Target, a bacterial four-helix bundle protein: MNSVAYDKAFSFALDIIELYKNLTLKKREYVLSKQILRSGTSIGANIKEGINGQSKKDFLSKISIALKEAEETEYWIELLRYSNYIDDKTSSLLLENCKEIIKILVTTIKTTKMNLKL

Starting binder, a 91-residue minibinder: SDEEEEFAEEFIEILREALKLAKNYEERRKIVKVFAIVYIAMKKPGVSVEKLKKAVEEKLKKLNVEVSEKLKKLLERLFELYERMMRARAQ

The two are predicted to dock like this:
Amino acid sequence: MNSVAYDKAFSFALDIIELYKNLTLKKREYVLSKQILRSGTSIGANIKEGINGQSKKDFLSKISIALKEAEETEYWIELLRYSNYIDDKTSSLLLENCKEIIKILVTTIKTTKMNLKL
Amino acid sequence: SDEEEEFAEEFIEILREALKLAKNYEERRKIVKVFAIVYIAMKKPGVSVEKLKKAVEEKLKKLNVEVSEKLKKLLERLFELYERMMRARAQ
């Protein structure tokens, strides 16, 4: 895993933190905002743990967790959109960025599994 | 209140279980759309359980969602949660 996935996940986490501030301070939404904050910031955290891991199996484990967190973040974004807490433009930009991260993580998992002959 | 937070947390728990039943991204989106109807109703007073059930059933039909026995039980839990919330607010 190179730094591109981590850089994108870090930038995404900053976007999620700003969304969290808007949801809590301006919309008084405290349920979905907590969920998306946790999942959205965990993507980068797990990528970083994988990069710092001691083995390729440890890396694969951490990247797999990051992927699950990104997939969870997708449905929080969609639930916020369909519940009218964020507009279509905001949700589309967040979803596009989240899906790009997911594509990188899926490719990384496939490549890592091939290198481990799994 | 603590009670309102507990209702919302139970909603999230039921949603997470329902999402595990989805086989792909499109199925997850459909489940999210259905659950959004209930979440909106939980935030706004005045929607009867019967109207909510109708709205959910119509959405499931429109989206062509396959309602397995597991999903059916989760939806029943969701409507029971809504009823409990409505009773608590009526006090």

The site was largely helical. The binder's first helix lay against target V31, Q35, E72, Y75 and W76, while its second ran past E74, E78, L79, Y82, S83 and K99 and reached loop residue E29. All structures and outcomes were computed, with no affinity measurements behind them. Each round was compared with the template, the best design up to that point.

Round 1 tested R29E in the second helix, and the variant was predicted to bind about as strongly as the template. The arginine had formed a salt bridge with target E78. The glutamate put a like charge there but packed and hydrogen-bonded against target Y82, which may have compensated. The template was kept.

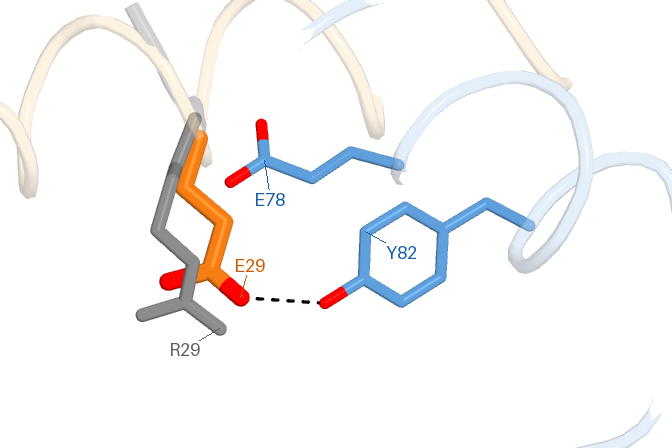
R29E near target E78 and Y82, with the old side chain gray, the new one orange and target residues blue. The close-ups each come from a single predicted structure, whose polar contacts are dashed; the text counts only contacts that most of the models share.

For K43F, in round 2, predicted binding got worse. The lysine, farther along the second helix, had only grazed target Y85. The variant could not be placed on the target with confidence, leaving the cause unclear, and the edit was dropped.

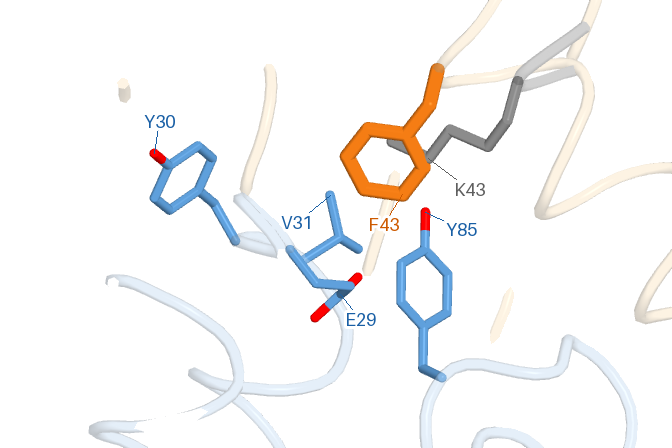
K43F with target E29, Y30, V31 and Y85.

With A36G, in round 3, modelled binding weakened. The alanine had packed against target Y82 from the second helix, and the variant had no reliable pose. Glycine removes the methyl group and tends to destabilize helices, either of which could have contributed.

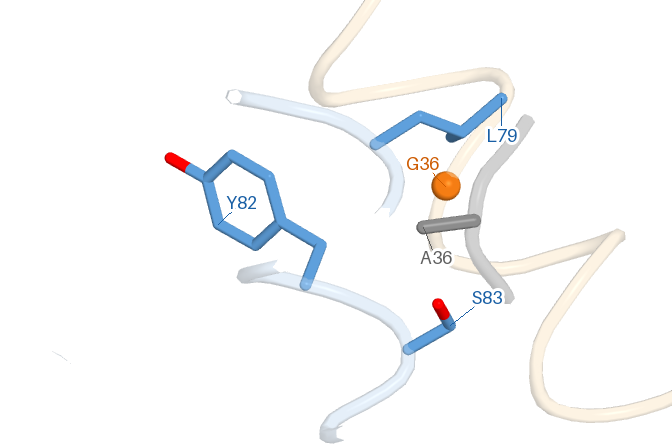
A36G with target L79, Y82 and S83.

The A36W variant of round 4 was predicted to bind far more weakly, again without a dependable pose. A space suited to a methyl group probably could not accommodate an indole ring. Having fared better than both a smaller and a much larger residue, alanine stayed.

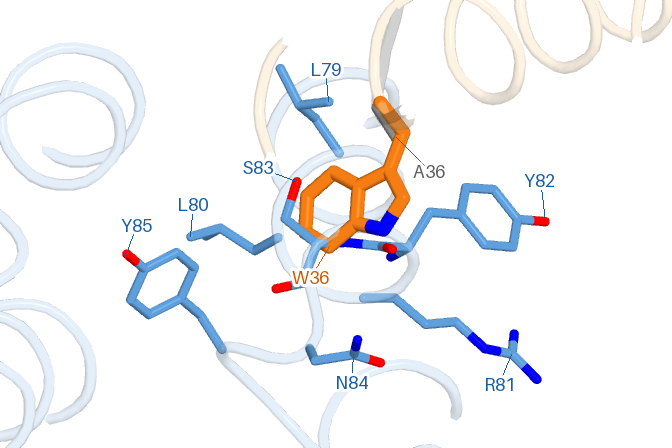
A36W, overlaid on the earlier design's pose, with target L79 through Y85.

Upon L15K, in round 5, the complex was predicted to form much less readily. The leucine, in the first helix, had lightly touched target W76 and L79. No trustworthy pose emerged, but burying a charge beside these hydrophobic residues would probably be costly. The edit was discarded.

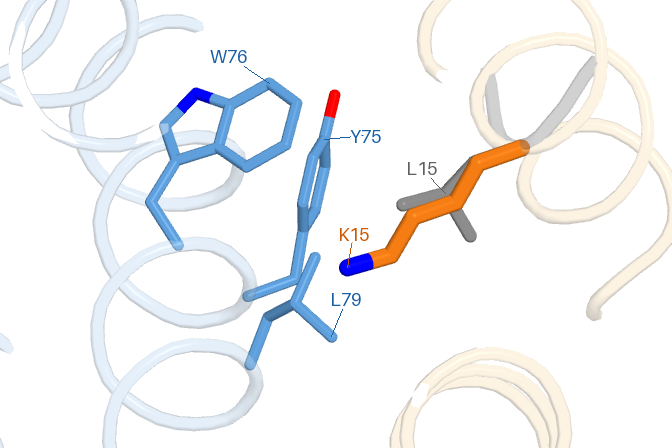
L15K, overlaid on the earlier design's pose, with target Y75, W76 and L79.

With L15F, in round 6, the binder's predicted hold tightened. Phenylalanine turned the leucine's marginal contacts into packing against target Y75, W76 and L79. Elsewhere, binder Y39 gained contact with target Y85, and binder Y25 lost contact with target E74. The larger ring apparently filled a hydrophobic patch that leucine had left underused, and this variant became the template.

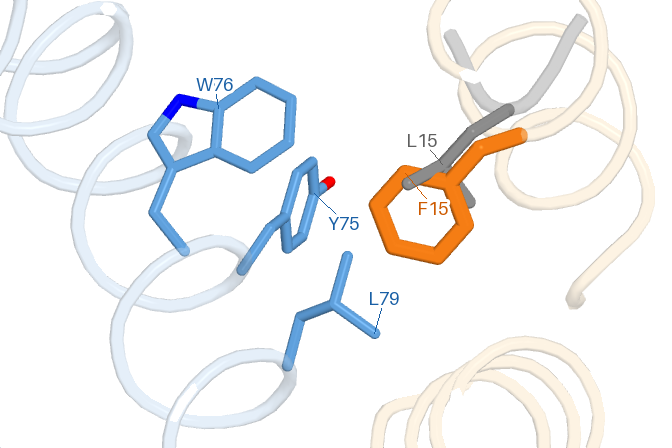
L15F with target Y75, W76 and L79.

Round 7 tested Y25R, and the computed interaction was much stronger than in the template. The tyrosine, early in the second helix, had hydrogen-bonded to target E78 and K99. Arginine instead packed against target E74 and formed a salt bridge with it, while binder R29 traded a hydrogen bond to target Y82 for packing. Pairing with E74 seemed to outweigh the positive charge of nearby target K99. The edit was carried forward.

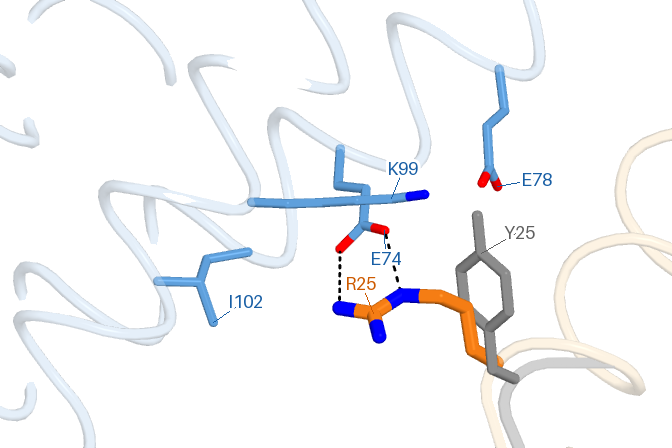
Y25R with target E74, E78, K99 and I102.

When R29M and K33I were combined in round 8, predicted binding declined. Both new side chains still packed against target Y82, and methionine met target E78 without a salt bridge. Binder R16 also lost a hydrogen bond to target Y75, and binder V32 lost contact with target Y82. Neither edit could be blamed individually, especially since round 1 had given up the same salt bridge without penalty. Both were dropped.

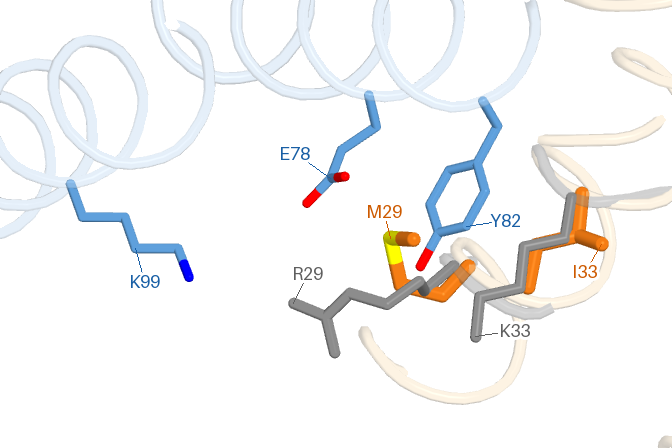
R29M and K33I with target E78, Y82 and K99.

With V32I, in round 9, modelled binding held roughly steady. Isoleucine retained the valine's packing against target E78, L79 and Y82 and added Y75, but binder A36 lost contact with target S83. The extra carbon appeared to fit without a net benefit, so valine remained.

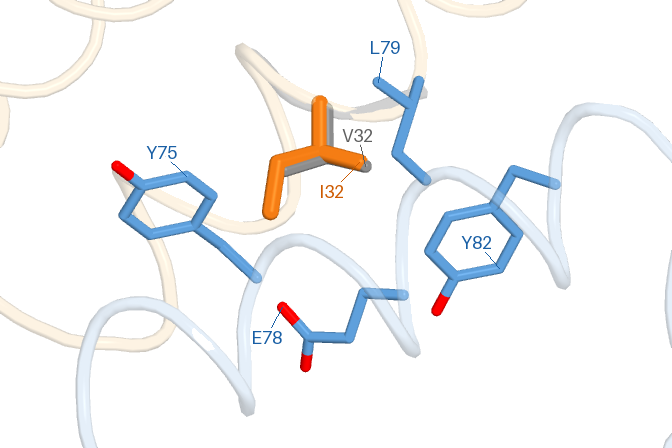
V32I with target Y75, E78, L79 and Y82.

The variant of round 10, carrying I12F and K43R, was predicted to bind far more weakly. Phenylalanine kept the isoleucine's contacts with target V31, Q35 and W76 and added L32, while arginine packed against target V31, which the lysine had only brushed. However, binder R29 lost its salt bridge to target E78, and binder A36 lost contact with target S83. Added bulk may have shifted the helices, though the two effects were not separated. Neither edit was kept.

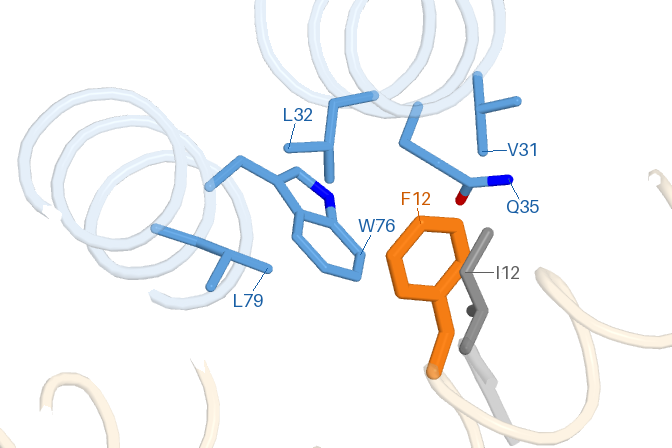
I12F with target V31, L32, Q35, W76 and L79.

Upon R16H and V32T, in round 11, the modelled complex formed much less readily. Binder R16 had made a salt bridge to target E72 and hydrogen bonds to Q35 and Y75, whereas histidine only packed against target W76. Threonine preserved the valine's contacts but brought a hydroxyl into a mostly hydrophobic spot. Either edit could have been costly, and both were discarded.

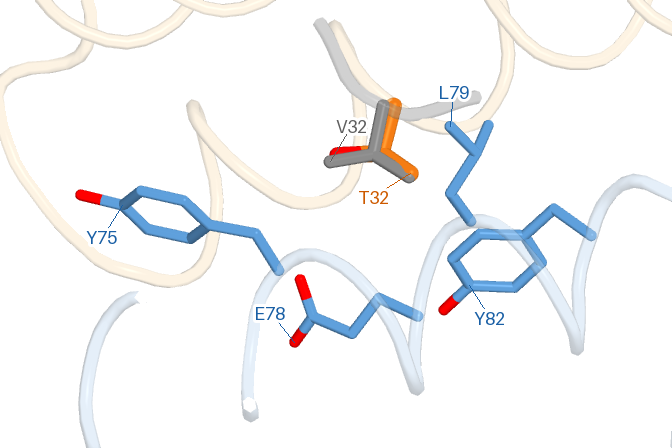
V32T with target Y75, E78, L79 and Y82.

With R16N alone, in round 12, the predicted hold loosened sharply. The short, neutral asparagine kept a hydrogen bond to target Y75 but lost the arginine's links to E72 and Q35. This suggested that the position needed reach and positive charge, and that R16H might explain much of the preceding result. Arginine stayed.

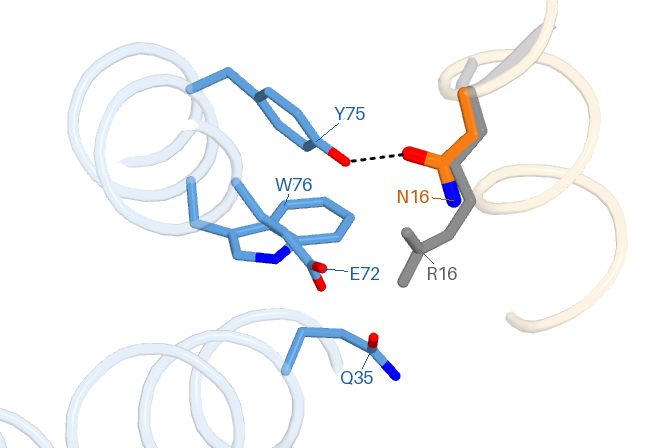
R16N with target Q35, E72, Y75 and W76.

Round 13 paired I12V with R25Y, and computed binding was far weaker than in the template. The smaller valine lost contact with target V31. Tyrosine restored hydrogen bonds to target E78 and K99 but gave up the salt bridge to E74. Reversing the gain of round 7 probably accounted for much of the decline, leaving the cost of I12V uncertain. The pair was dropped.

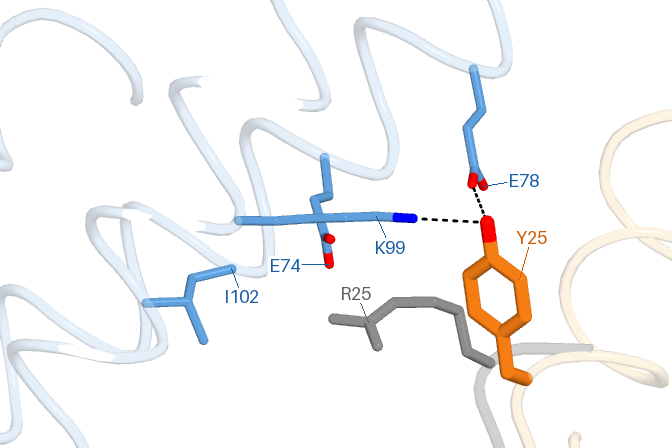
R25Y with target E74, E78, K99 and I102.

For R29N with K33F, in round 14, predicted binding got worse. Asparagine scarcely reached target E78 and Y82, both of which the arginine had engaged, while phenylalanine packed against Y82 as the lysine had. As in round 8, replacing both charged residues was unfavorable, but their contributions could not be distinguished. The template was unchanged.

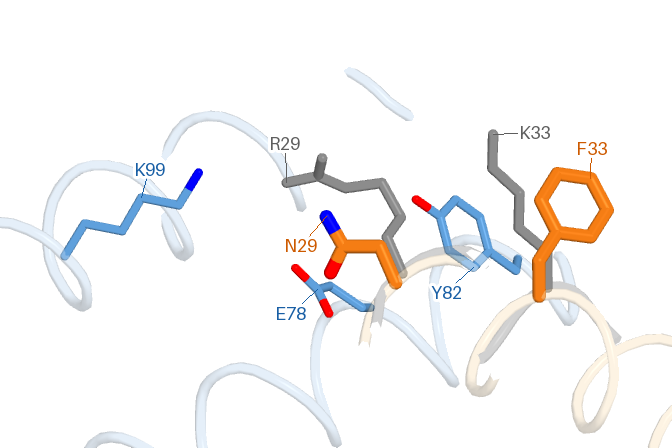
R29N and K33F with target E78, Y82 and K99.

With L19V and K72E, in round 15, modelled binding improved. Valine packed against target Y75 from the first helix, as leucine had. Binder position 72, in the fourth helix, made no persistent target contact with either side chain, and binder R16 lost its hydrogen bond to target Y75. The contacts did not explain the gain, and neither edit could be credited alone. Both entered the template.

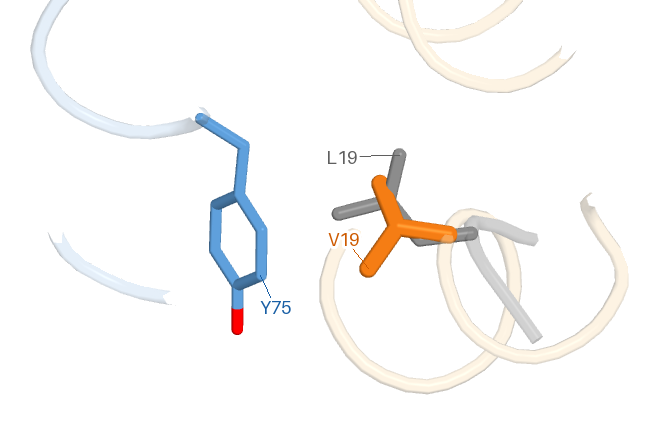
L19V with target Y75.

The R16K variant of round 16 was predicted to bind about as well as the template. Lysine kept the salt bridge to target E72 and packed against W76, while losing the hydrogen bond to Q35. Set beside R16N, this pointed to charge pairing with target E72 as the position's main contribution. Arginine was retained.

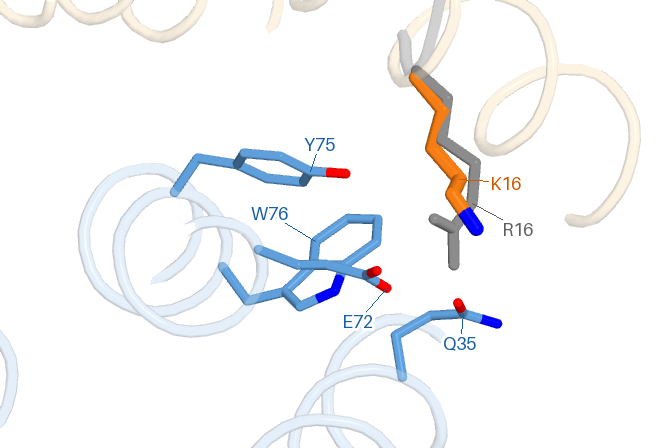
R16K with target Q35, E72, Y75 and W76.

Upon R29E, retested on the current template in round 17, the complex was predicted to form about as readily. Glutamate again replaced the salt bridge to target E78 with a like-charge approach and a hydrogen bond to target Y82, and it packed against both. The salt bridge thus appeared replaceable in both backgrounds. The edit was not adopted.

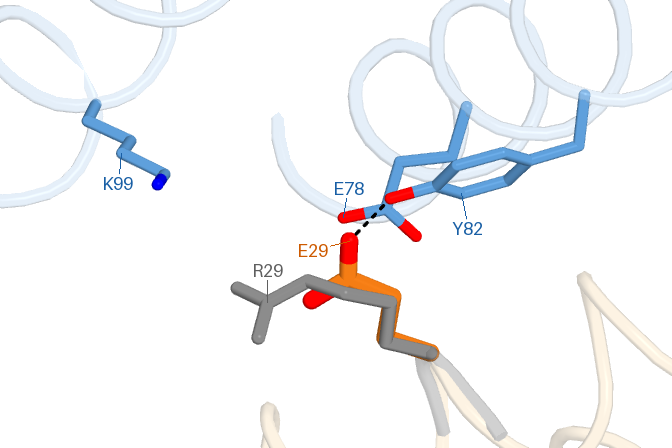
R29E with target E78, Y82 and K99.

The best design was the template from round 15, carrying L15F, L19V, Y25R and K72E. It had a confidently modelled interface and was predicted to bind far better than the starting binder.

Final sequence: SDEEEEFAEEFIEIFREAVKLAKNREERRKIVKVFAIVYIAMKKPGVSVEKLKKAVEEKLKKLNVEVSEKLEKLLERLFELYERMMRARAQ

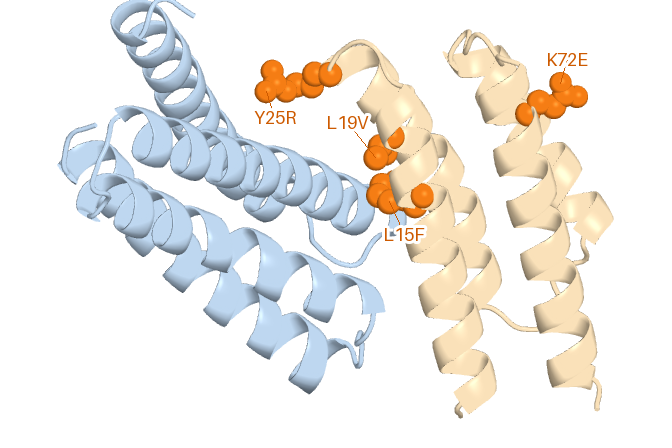
The whole final complex, with the target pale blue, the binder pale orange and side chains that differ from the start as orange spheres.

Overall, the predictions favored a hydrophobic center flanked by positive charges that reached the target's glutamates. Binder position 15 did best with phenylalanine against target Y75, W76 and L79, position 16 with arginine or lysine against target E72, and position 25 with arginine against target E74. Binder position 32 accepted valine or isoleucine, and position 36 favored alanine beside target Y82. Binder I12, V19 and K33 supplied further packing, although none of these positions was varied alone. Binder R28, which paired with target E74 and E78 in the final model, and Y39 and I40 were never edited. Binder position 29 tolerated either arginine or glutamate.

The predictions argued against lysine at binder position 15, a short neutral residue at 16, glycine or tryptophan at 36, phenylalanine at 43, and making 29 and 33 neutral together. Extra contacts alone did not ensure better predicted binding; the clearest gains came from filling the aromatic patch and pairing a charge with target E74.